The target is a protein from Dermacoccus that contains a TetR (tetracycline repressor) C-terminal domain. The site is a mostly helical surface, rich in nonpolar side chains with some polar and charged ones among them, and the binder is a helical miniprotein of 64 residues.

Target sequence: MFWEGIGQHLLRLDLTDRHRFQAVSAVVNYVVGMGAQMAIEQAPEPEPGENPDEMRERYLGEWADTWMQRDPEVFPFAHSMAPIFRDHDDFEQFVAGLDLILAGLERQAGLA

Starting binder sequence: SLTREEFAESLRGIIEQLRDQAVDTFKKLVSIGRKIEKSEDEEYEKLLEELAEVTPGLAVSLFQ

Structure prediction before any mutation:
């Protein structure tokens, strides 16, 4: 069971049991939520002669173009992120978010 | 008992073990979930059992 496995690592850290419960919940919820979202993501149909990388580039590009069409005075963040979204990698994105959580955990355990 | 450097190294080691487990579980979840979405009826029960082993609560939520 994933929850138990993560929890056993947390027992080795100098944390309160409350912080351990919060950490396991954050990690498990992030992994499960990201995994489920990627597993059920509704990609468009490939066009004739399109390989998976070309389809993804078109898919991301269409979304990025939609964001750039929004009013930048109302949606300045979407405008700033459109070029980043256009060529991001899902696995790199997952790892980056996981590392944000783990950096917070490391700080808590290091302050003990 | 531990020096600051030894403590920091031990902490990083534990965090890395957590990270590796989370990454492995993420890959399994994506693979299993995609199989369930594309499966035929008789494979469905087996894939639900695999998903429930990793994340019992998620399997219920995805397929409500």
């Amino acid at each position: 069971m994933f929850w138990e496995g993560i929890g056993q690592h947390l027992l080795r850290l100098d944390l309160t049991d409350r912080h351990r419960f919060q950490a396991v919940s954050a990690v498990v919820n992030y992994v499960v939520g990201m995994g489920a979202q990627m597993a059920i993501e509704q990609a468009p149909e490939p066009e004739p002669g399109e390989n998976p990388d070309e389809m993804r580039e078109r898919y991301l590009g269409e979304w990025a173009d939609t964001w750039m069409q929004r009013d930048p005075e109302v949606f300045p963040f979407a405008h700033s992120m459109a070029p980043i979204f256009r060529d991001h990698d899902d696995f790199e994105q997952f790892v980056a978010g996981l590392d944000l959580i783990l950096a917070g955990l490391e700080r808590q355990a290091g302050l003990a | 008992s531990l020096t600051r450097e030894e403590f920091a190294e031990s902490l990083r080691g534990i965090i890395e073990q957590l990270r590796d487990q989370a990454v492995d579980t993420f890959k399994k979840l994506v693979s299993i979930g995609r199989k369930i979405e594309k499966s035929e009826d008789e494979e469905y029960e087996k894939l639900l059992e695999e998903l429930a082993e990793v994340t019992p609560g998620l399997a219920v939520s995805l397929f409500q």

Every structure and effect on binding described here is a prediction model's guess, presumably a sensible one, and none has been measured. Each round edits the running best, which at first is the starting design.

## Round 1: position 21

The edit is Q to W at position 21, in the binder's second helix. The glutamine lies against the target's F2, G5 and I6 and hydrogen-bonds to its H9.

The variant scores far below the start and is dropped. It has no reliable placement on the target, perhaps because the large indole ring cannot fit where the glutamine sits.

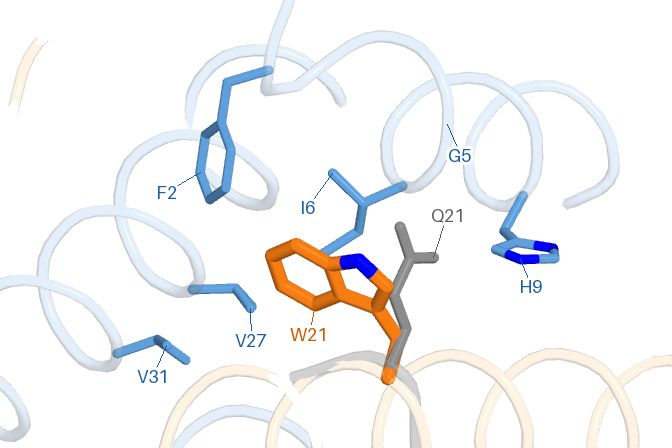
Q to W at position 21, with the old side chain in gray, the new one in orange, and target residues including F2, G5, I6 and H9 in blue. The close-ups each come from a single predicted structure, whose polar contacts are dashed; only those that persist from model to model count as bonds in the text.

## Round 2: position 18

In the same helix, L to H at position 18 replaces a leucine that rests on the target's I6 and H9.

This is predicted to impair binding severely, so leucine stays. No dependable complex emerges, but a likely cost is burying a polar ring where a nonpolar side chain fits.

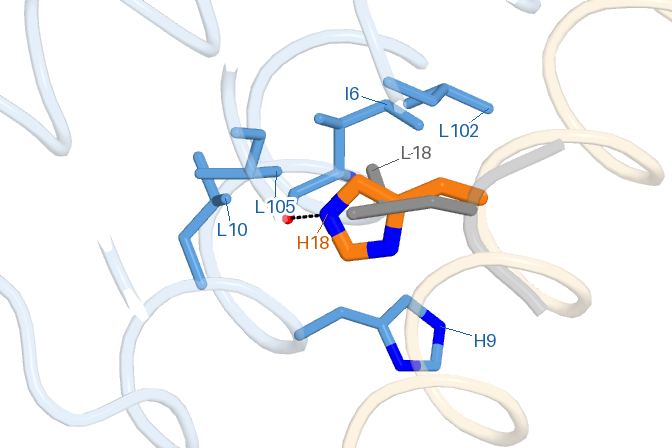
L to H at position 18, near target residues I6, H9, L10, L102 and L105.

## Round 3: position 62

L to F at position 62 alters the binder's fourth helix, where the leucine touches the target's A36.

The score is about the same, and the edit is not kept. The phenylalanine meets the target's I40 instead, apparently trading one nonpolar contact for another of similar worth.

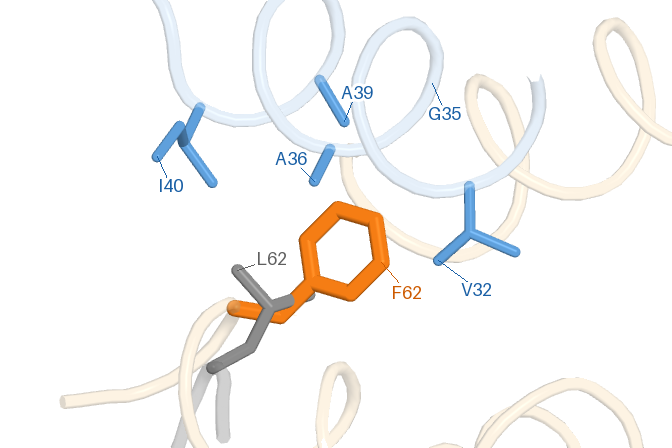
L to F at position 62, beside target residues A36, A39 and I40.

## Round 4: positions 26, 27 and 37

Three edits fall in the second helix: F to Y at position 26, K to D at position 27 and E to D at position 37. The phenylalanine nestles among the target's M34, G35, M38, F91 and F94. The lysine also leans on F91, while the glutamate only grazes the target's A39, I40 and Q42.

The combination is inferior by the score and is set aside. Its position on the target is uncertain. A hydroxyl in a nonpolar pocket or a carboxylate beside an aromatic ring could each be costly, but their effects cannot be separated.

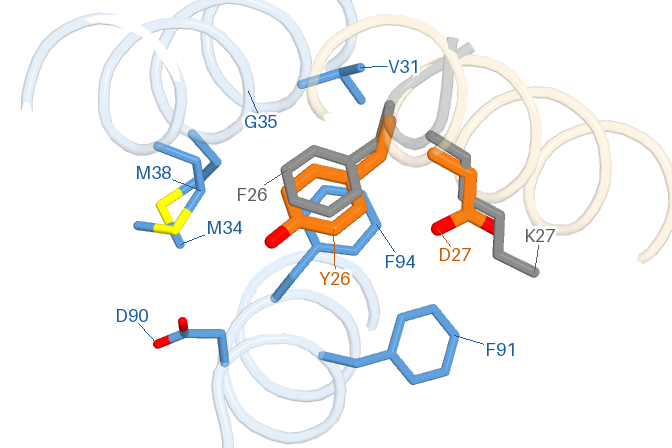
F to Y at position 26 and K to D at position 27, with target residues M34, M38, F91 and F94.

## Round 5: positions 12, 26 and 30

This round combines R to K at position 12, F to L at position 26 and V to A at position 30, all in the second helix. The arginine brushes the target's E106, the phenylalanine fills the pocket just described, and the valine covers the target's G35.

The result is expected to be a much weaker binder and is discarded. The prediction settles on no clear arrangement. Shrinking two neighboring nonpolar side chains may leave the interface underfilled, though no single edit can be blamed.

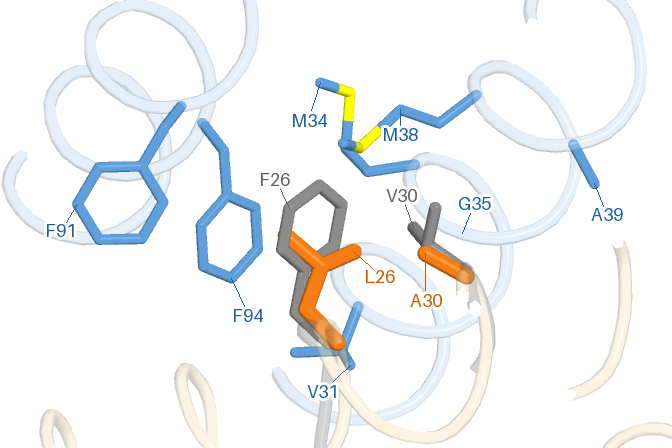
F to L at position 26 and V to A at position 30, with target residues G35, M38, F91 and F94.

## Round 6: position 15

I to R at position 15 changes a second-helix residue that sits against the target's L102, L105 and E106.

The edit is predicted to diminish binding, and the start remains the running best. The new contacts cannot be read with confidence. Arginine could in principle pair with the glutamate, but placing its charge against the leucines probably costs more.

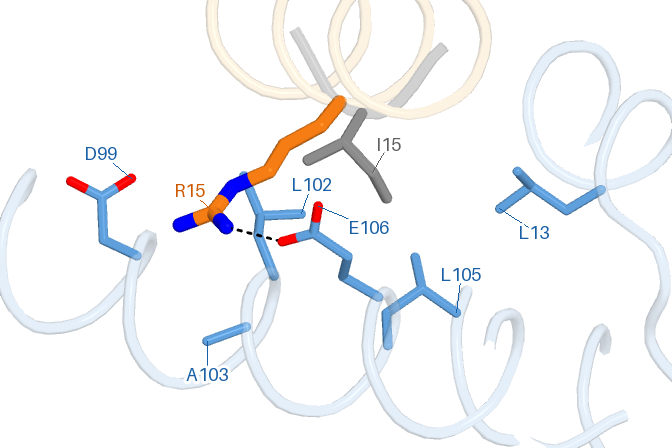
I to R at position 15, facing target residues L102, L105 and E106.

## Round 7: position 56

P to D at position 56 falls in the loop between the binder's third and fourth helices. The proline has no lasting contact with the target.

The variant scores far above the start and becomes the running best. The aspartate hydrogen-bonds to the backbone of the target's M1, F2 and W3 and rests against M1 and F2. Backbone NH groups at the beginning of a helix lack their usual partners, so the carboxylate probably serves as a cap. Elsewhere, binder L29 gains the target's G35 and binder F63 gains its A36 and A39, while binder L58 eases away from its V32.

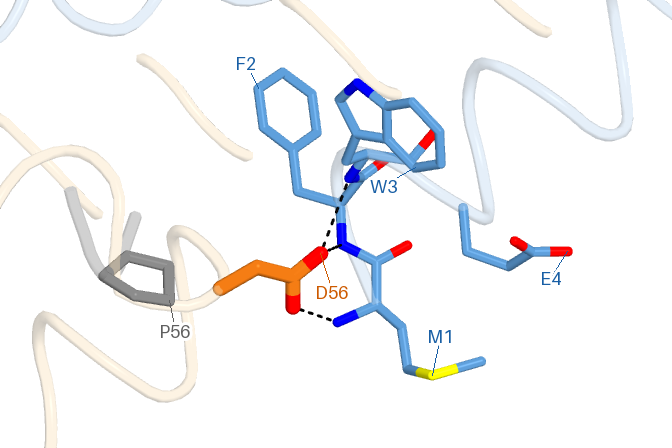
P to D at position 56, with the old binder laid onto the new pose, beside target residues M1, F2, W3 and E4.

## Round 8: positions 9, 11 and 58

The edits are E to R at position 9, L to P at position 11 and L to R at position 58, in the first, second and fourth helices respectively. E9 has no steady partner, L11 touches the target's E106 and A109, and L58 skims its V28 and V32.

Together they are predicted to improve binding, and all three are carried forward. R9 just reaches the target's R12, P11 meets its L111, and R58 lies along its W3, V28 and V32. The binder's own R12 now touches the target's L111 and hydrogen-bonds to its backbone, and binder I15 gains the target's L13. Closer packing at either end of the interface could be responsible, so the credit belongs to the set.

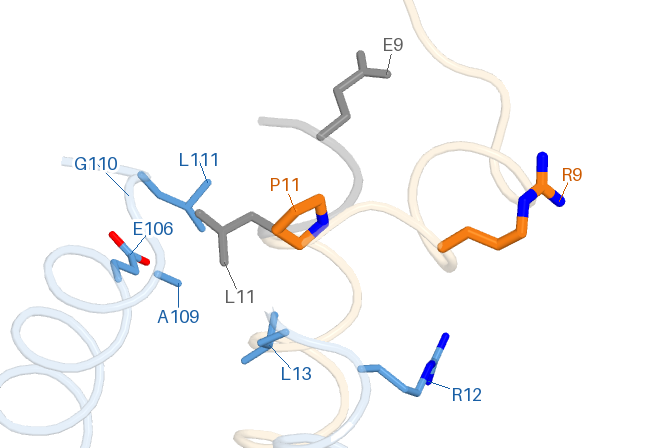
L to P at position 11 and E to R at position 9, near target residues R12, E106, A109 and L111.

## Round 9: position 56

D to Q at position 56 replaces the loop aspartate, which touches the target's M1 and F2 and bonds to the backbone of its F2 and W3.

This design scores below the running best, so aspartate stays. Glutamine makes only glancing contact with M1, the backbone bonds vanish, and binder E37, R58 and L62 each lose some packing. That supports the idea that a short, negatively charged cap suits this spot.

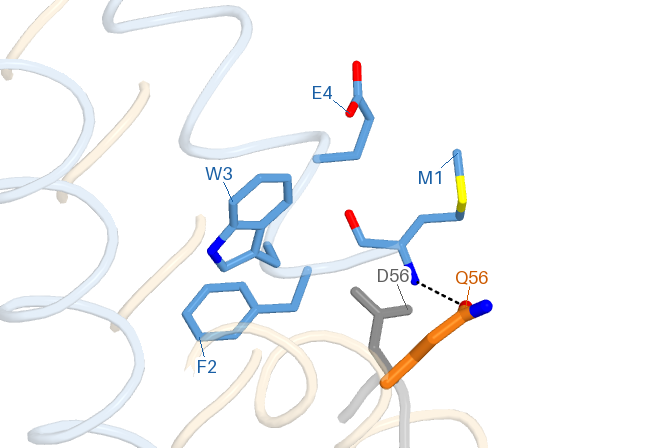
D to Q at position 56, next to target residues M1, F2 and W3.

## Round 10: position 21

Q to V at position 21 removes the glutamine that contacts the target's F2, G5 and I6 and hydrogen-bonds to its H9.

Predicted binding is essentially unchanged, and glutamine is retained. Valine keeps F2 and I6 but gives up G5 and the hydrogen bond. Since that bond seems dispensable, the trouble with tryptophan in round 1 is more likely its bulk.

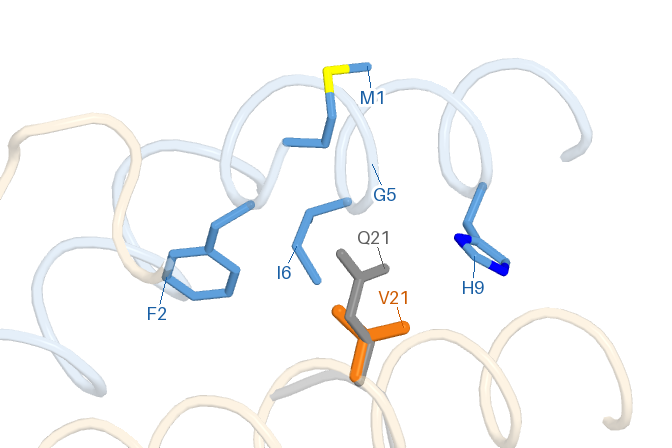
Q to V at position 21, with target residues F2, G5, I6 and H9.

## Round 11: position 14

I to L at position 14 reshapes a second-helix side chain lying on the target's H9, R12 and L13.

The two designs score alike, and isoleucine stays. Leucine holds R12 and L13, while the target's H9 loses both this contact and its bond to binder Q21, and meets binder Q17 instead. These small shifts may cancel out.

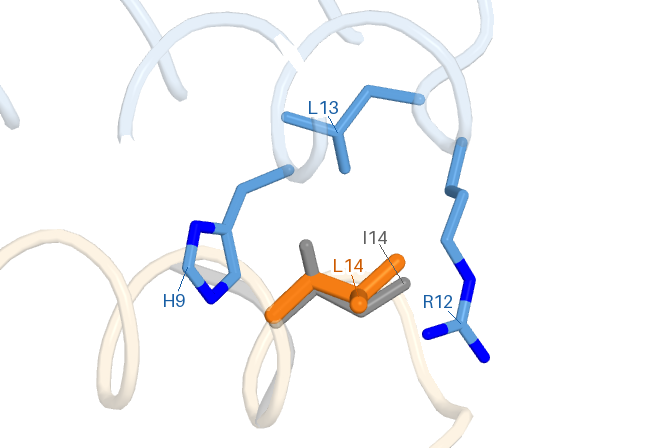
I to L at position 14, against target residues H9, R12 and L13.

## Round 12: position 29

Farther along that helix, L to M at position 29 replaces a leucine in contact with the target's V32 and G35.

A weaker binder is expected, and the edit is rejected. Methionine keeps both partners and adds the target's A36, but binder F63 loses that same alanine, and binder R34 and E37 lose the target's A39 and I40. The longer side chain may gain its contact by displacing its neighbors.

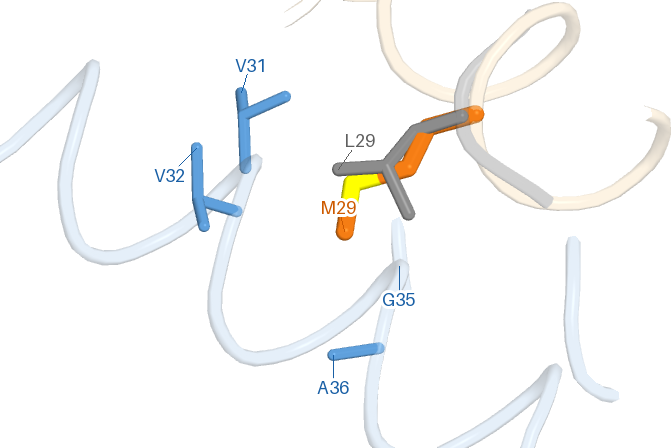
L to M at position 29, with target residues V32, G35 and A36.

## Round 13: position 59

A to L at position 59 enlarges a fourth-helix residue that scarcely reaches the target's V32.

By the score, the variant is inferior, so alanine remains. Leucine presses on the target's V32 and A36, while binder R34, E37 and L62 lose their contacts with its A39, I40 and A36. As in round 12, a side chain reaching farther into this patch seems to prop the surfaces apart.

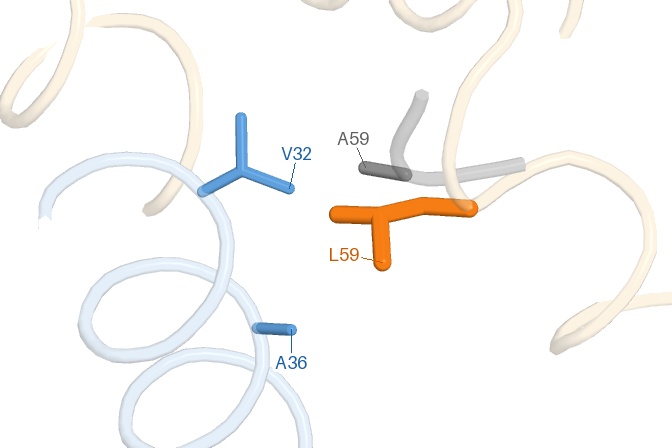
A to L at position 59, opposite target residues V32 and A36.

## Round 14: position 58

R to K at position 58 exchanges the arginine that stretches across the target's W3, V28 and V32.

The score hardly moves, and arginine is kept. Lysine contacts both valines but not the tryptophan. A long aliphatic stem with a positive tip appears to serve in either form.

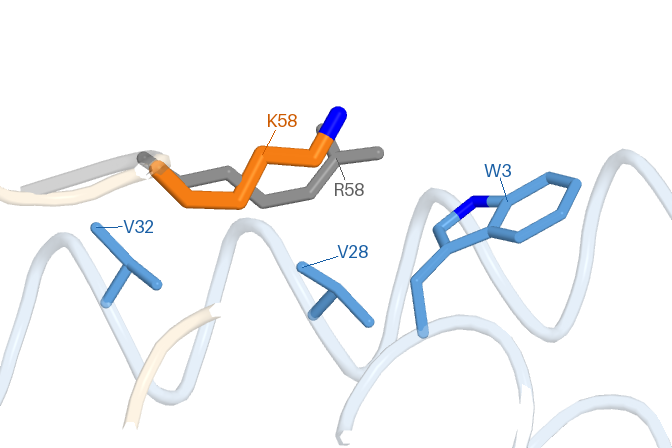
R to K at position 58, alongside target residues W3, V28 and V32.

## Round 15: position 11

P to T at position 11 replaces the proline early in the second helix, which touches the target's L111.

The variant scores level with the running best and is not adopted. Threonine meets the target's L13 instead, binder R12 loses its hold on L111, and binder Q21 loses the target's F2. Neither proline nor the L111 contacts therefore look essential to the gain in round 8.

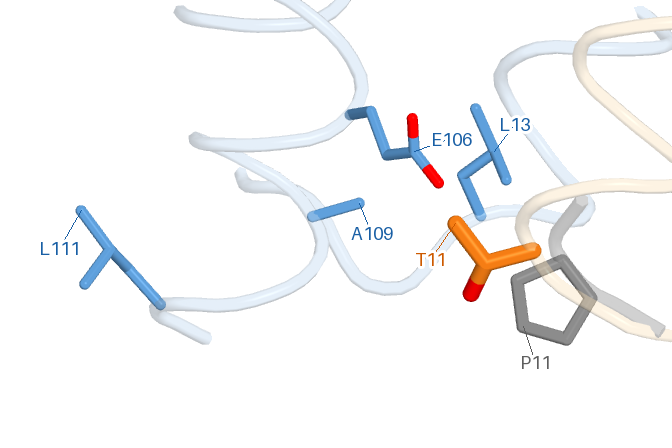
P to T at position 11, near target residues L13 and L111.

## Round 16: position 30

V to I at position 30 adds a carbon to a side chain that covers the target's G35 and M38.

No real change in binding is predicted, and valine stays. Isoleucine has the same partners, while binder L29 gains the target's A36 and binder E37 loses its I40. There seems to be room for the extra carbon but no net reward.

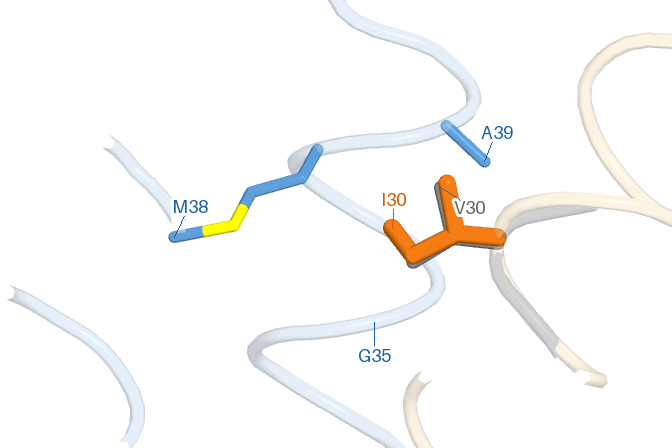
V to I at position 30, with target residues G35, M38 and A39.

## Round 17: position 63

Near the end of the fourth helix, F to V at position 63 replaces a ring that spans the target's A36, A39 and I40.

The edit is predicted to impair binding and is left behind. Valine only brushes I40. Binder T55 gains contact with the target's V32 and binder R58 hydrogen-bonds to its N29, but these apparently do not make up for the lost nonpolar coverage.

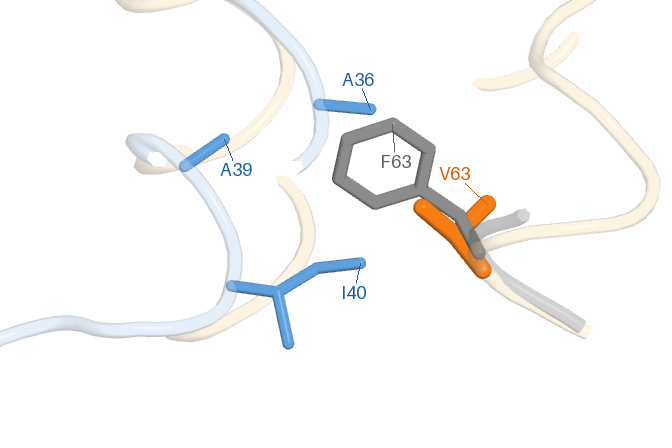
F to V at position 63, over target residues A36, A39 and I40.

## Round 18: position 41

D to G at position 41 lies in the loop after the binder's second helix, where the aspartate makes no persistent target contact.

This edit is predicted to boost binding, giving a new running best. Glycine has no steady partner either, so contacts do not explain the gain. Its flexible backbone might let the loop turn with less strain.

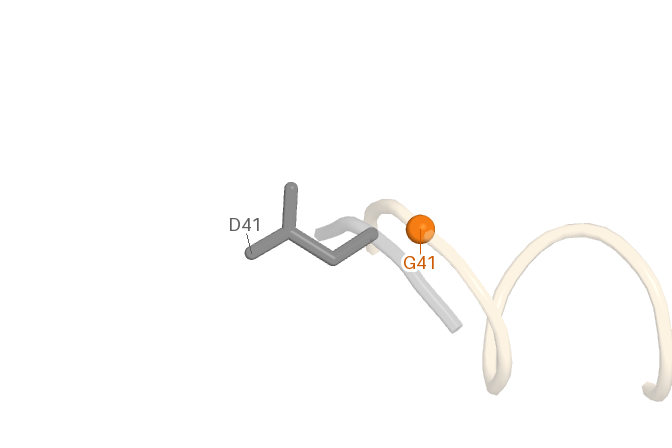
D to G at position 41, with no target residue close enough to be drawn.

## Round 19: position 34

R to I at position 34 replaces a second-helix arginine that leans on the target's A39.

The score is much the same, and the edit is not carried forward. Isoleucine touches the target's A39 and Q42, and binder E37 and K38 reach its A43, but binder F63 loses its I40. The contacts seem to be redistributed without benefit.

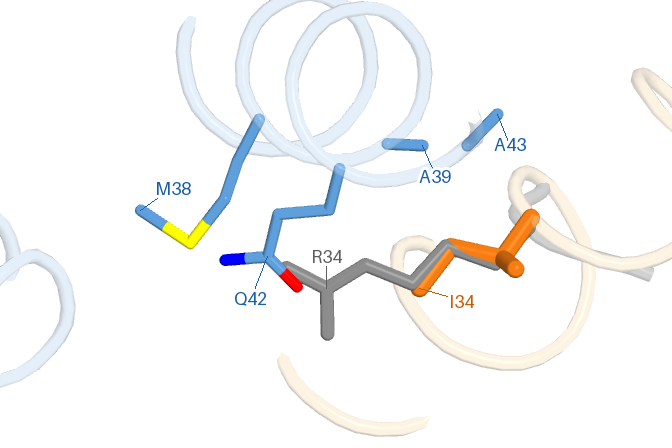
R to I at position 34, near target residues A39, Q42 and A43.

## The resulting design

The overall best is the design from round 18, which scores far above the start. It carries E to R at position 9, L to P at position 11, D to G at position 41, P to D at position 56 and L to R at position 58.

Final binder sequence: SLTREEFARSPRGIIEQLRDQAVDTFKKLVSIGRKIEKSEGEEYEKLLEELAEVTDGRAVSLFQ

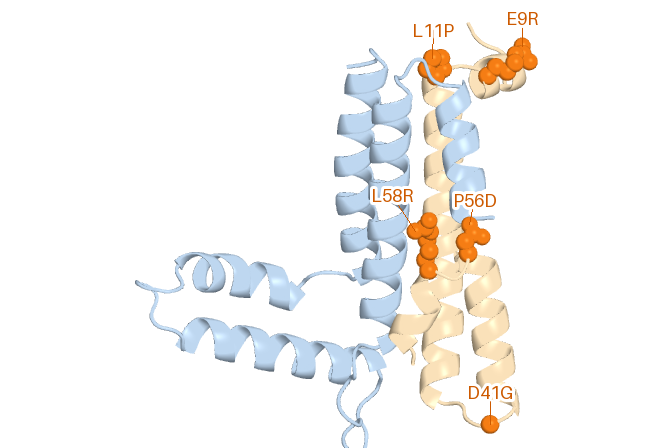
The whole final complex, with the target in pale blue, the binder in pale orange and the side chains that differ from the start as orange spheres.

## What this target wants

The predictions favor a long helix that presents a nonpolar face to the site. Binder I15 and L18 lie against aliphatic patches, and F26 occupies the pocket lined by the target's M34, M38, F91 and F94, although F26 is only ever edited alongside other residues. Beside this face, binder R12 and R19 form modelled salt bridges with the target's E106 and D99.

Beyond that helix, the largest predicted gain comes from aspartate at position 56, whose short, charged side chain meets the backbone at the target's N terminus. The predictions also favor a broad ring at 63 over valine, and glycine over aspartate in the loop at 41. Arginine and lysine serve equally at 58, and positions 11, 14, 30, 34 and 62 tolerate the single substitutions tried.

They disfavor charged or polar replacements at 15 and 18, and a bulky ring at 21, where glutamine or valine will do. They also disfavor longer side chains at 29 and 59, where leucine and alanine appear to let the surrounding residues stay against the target.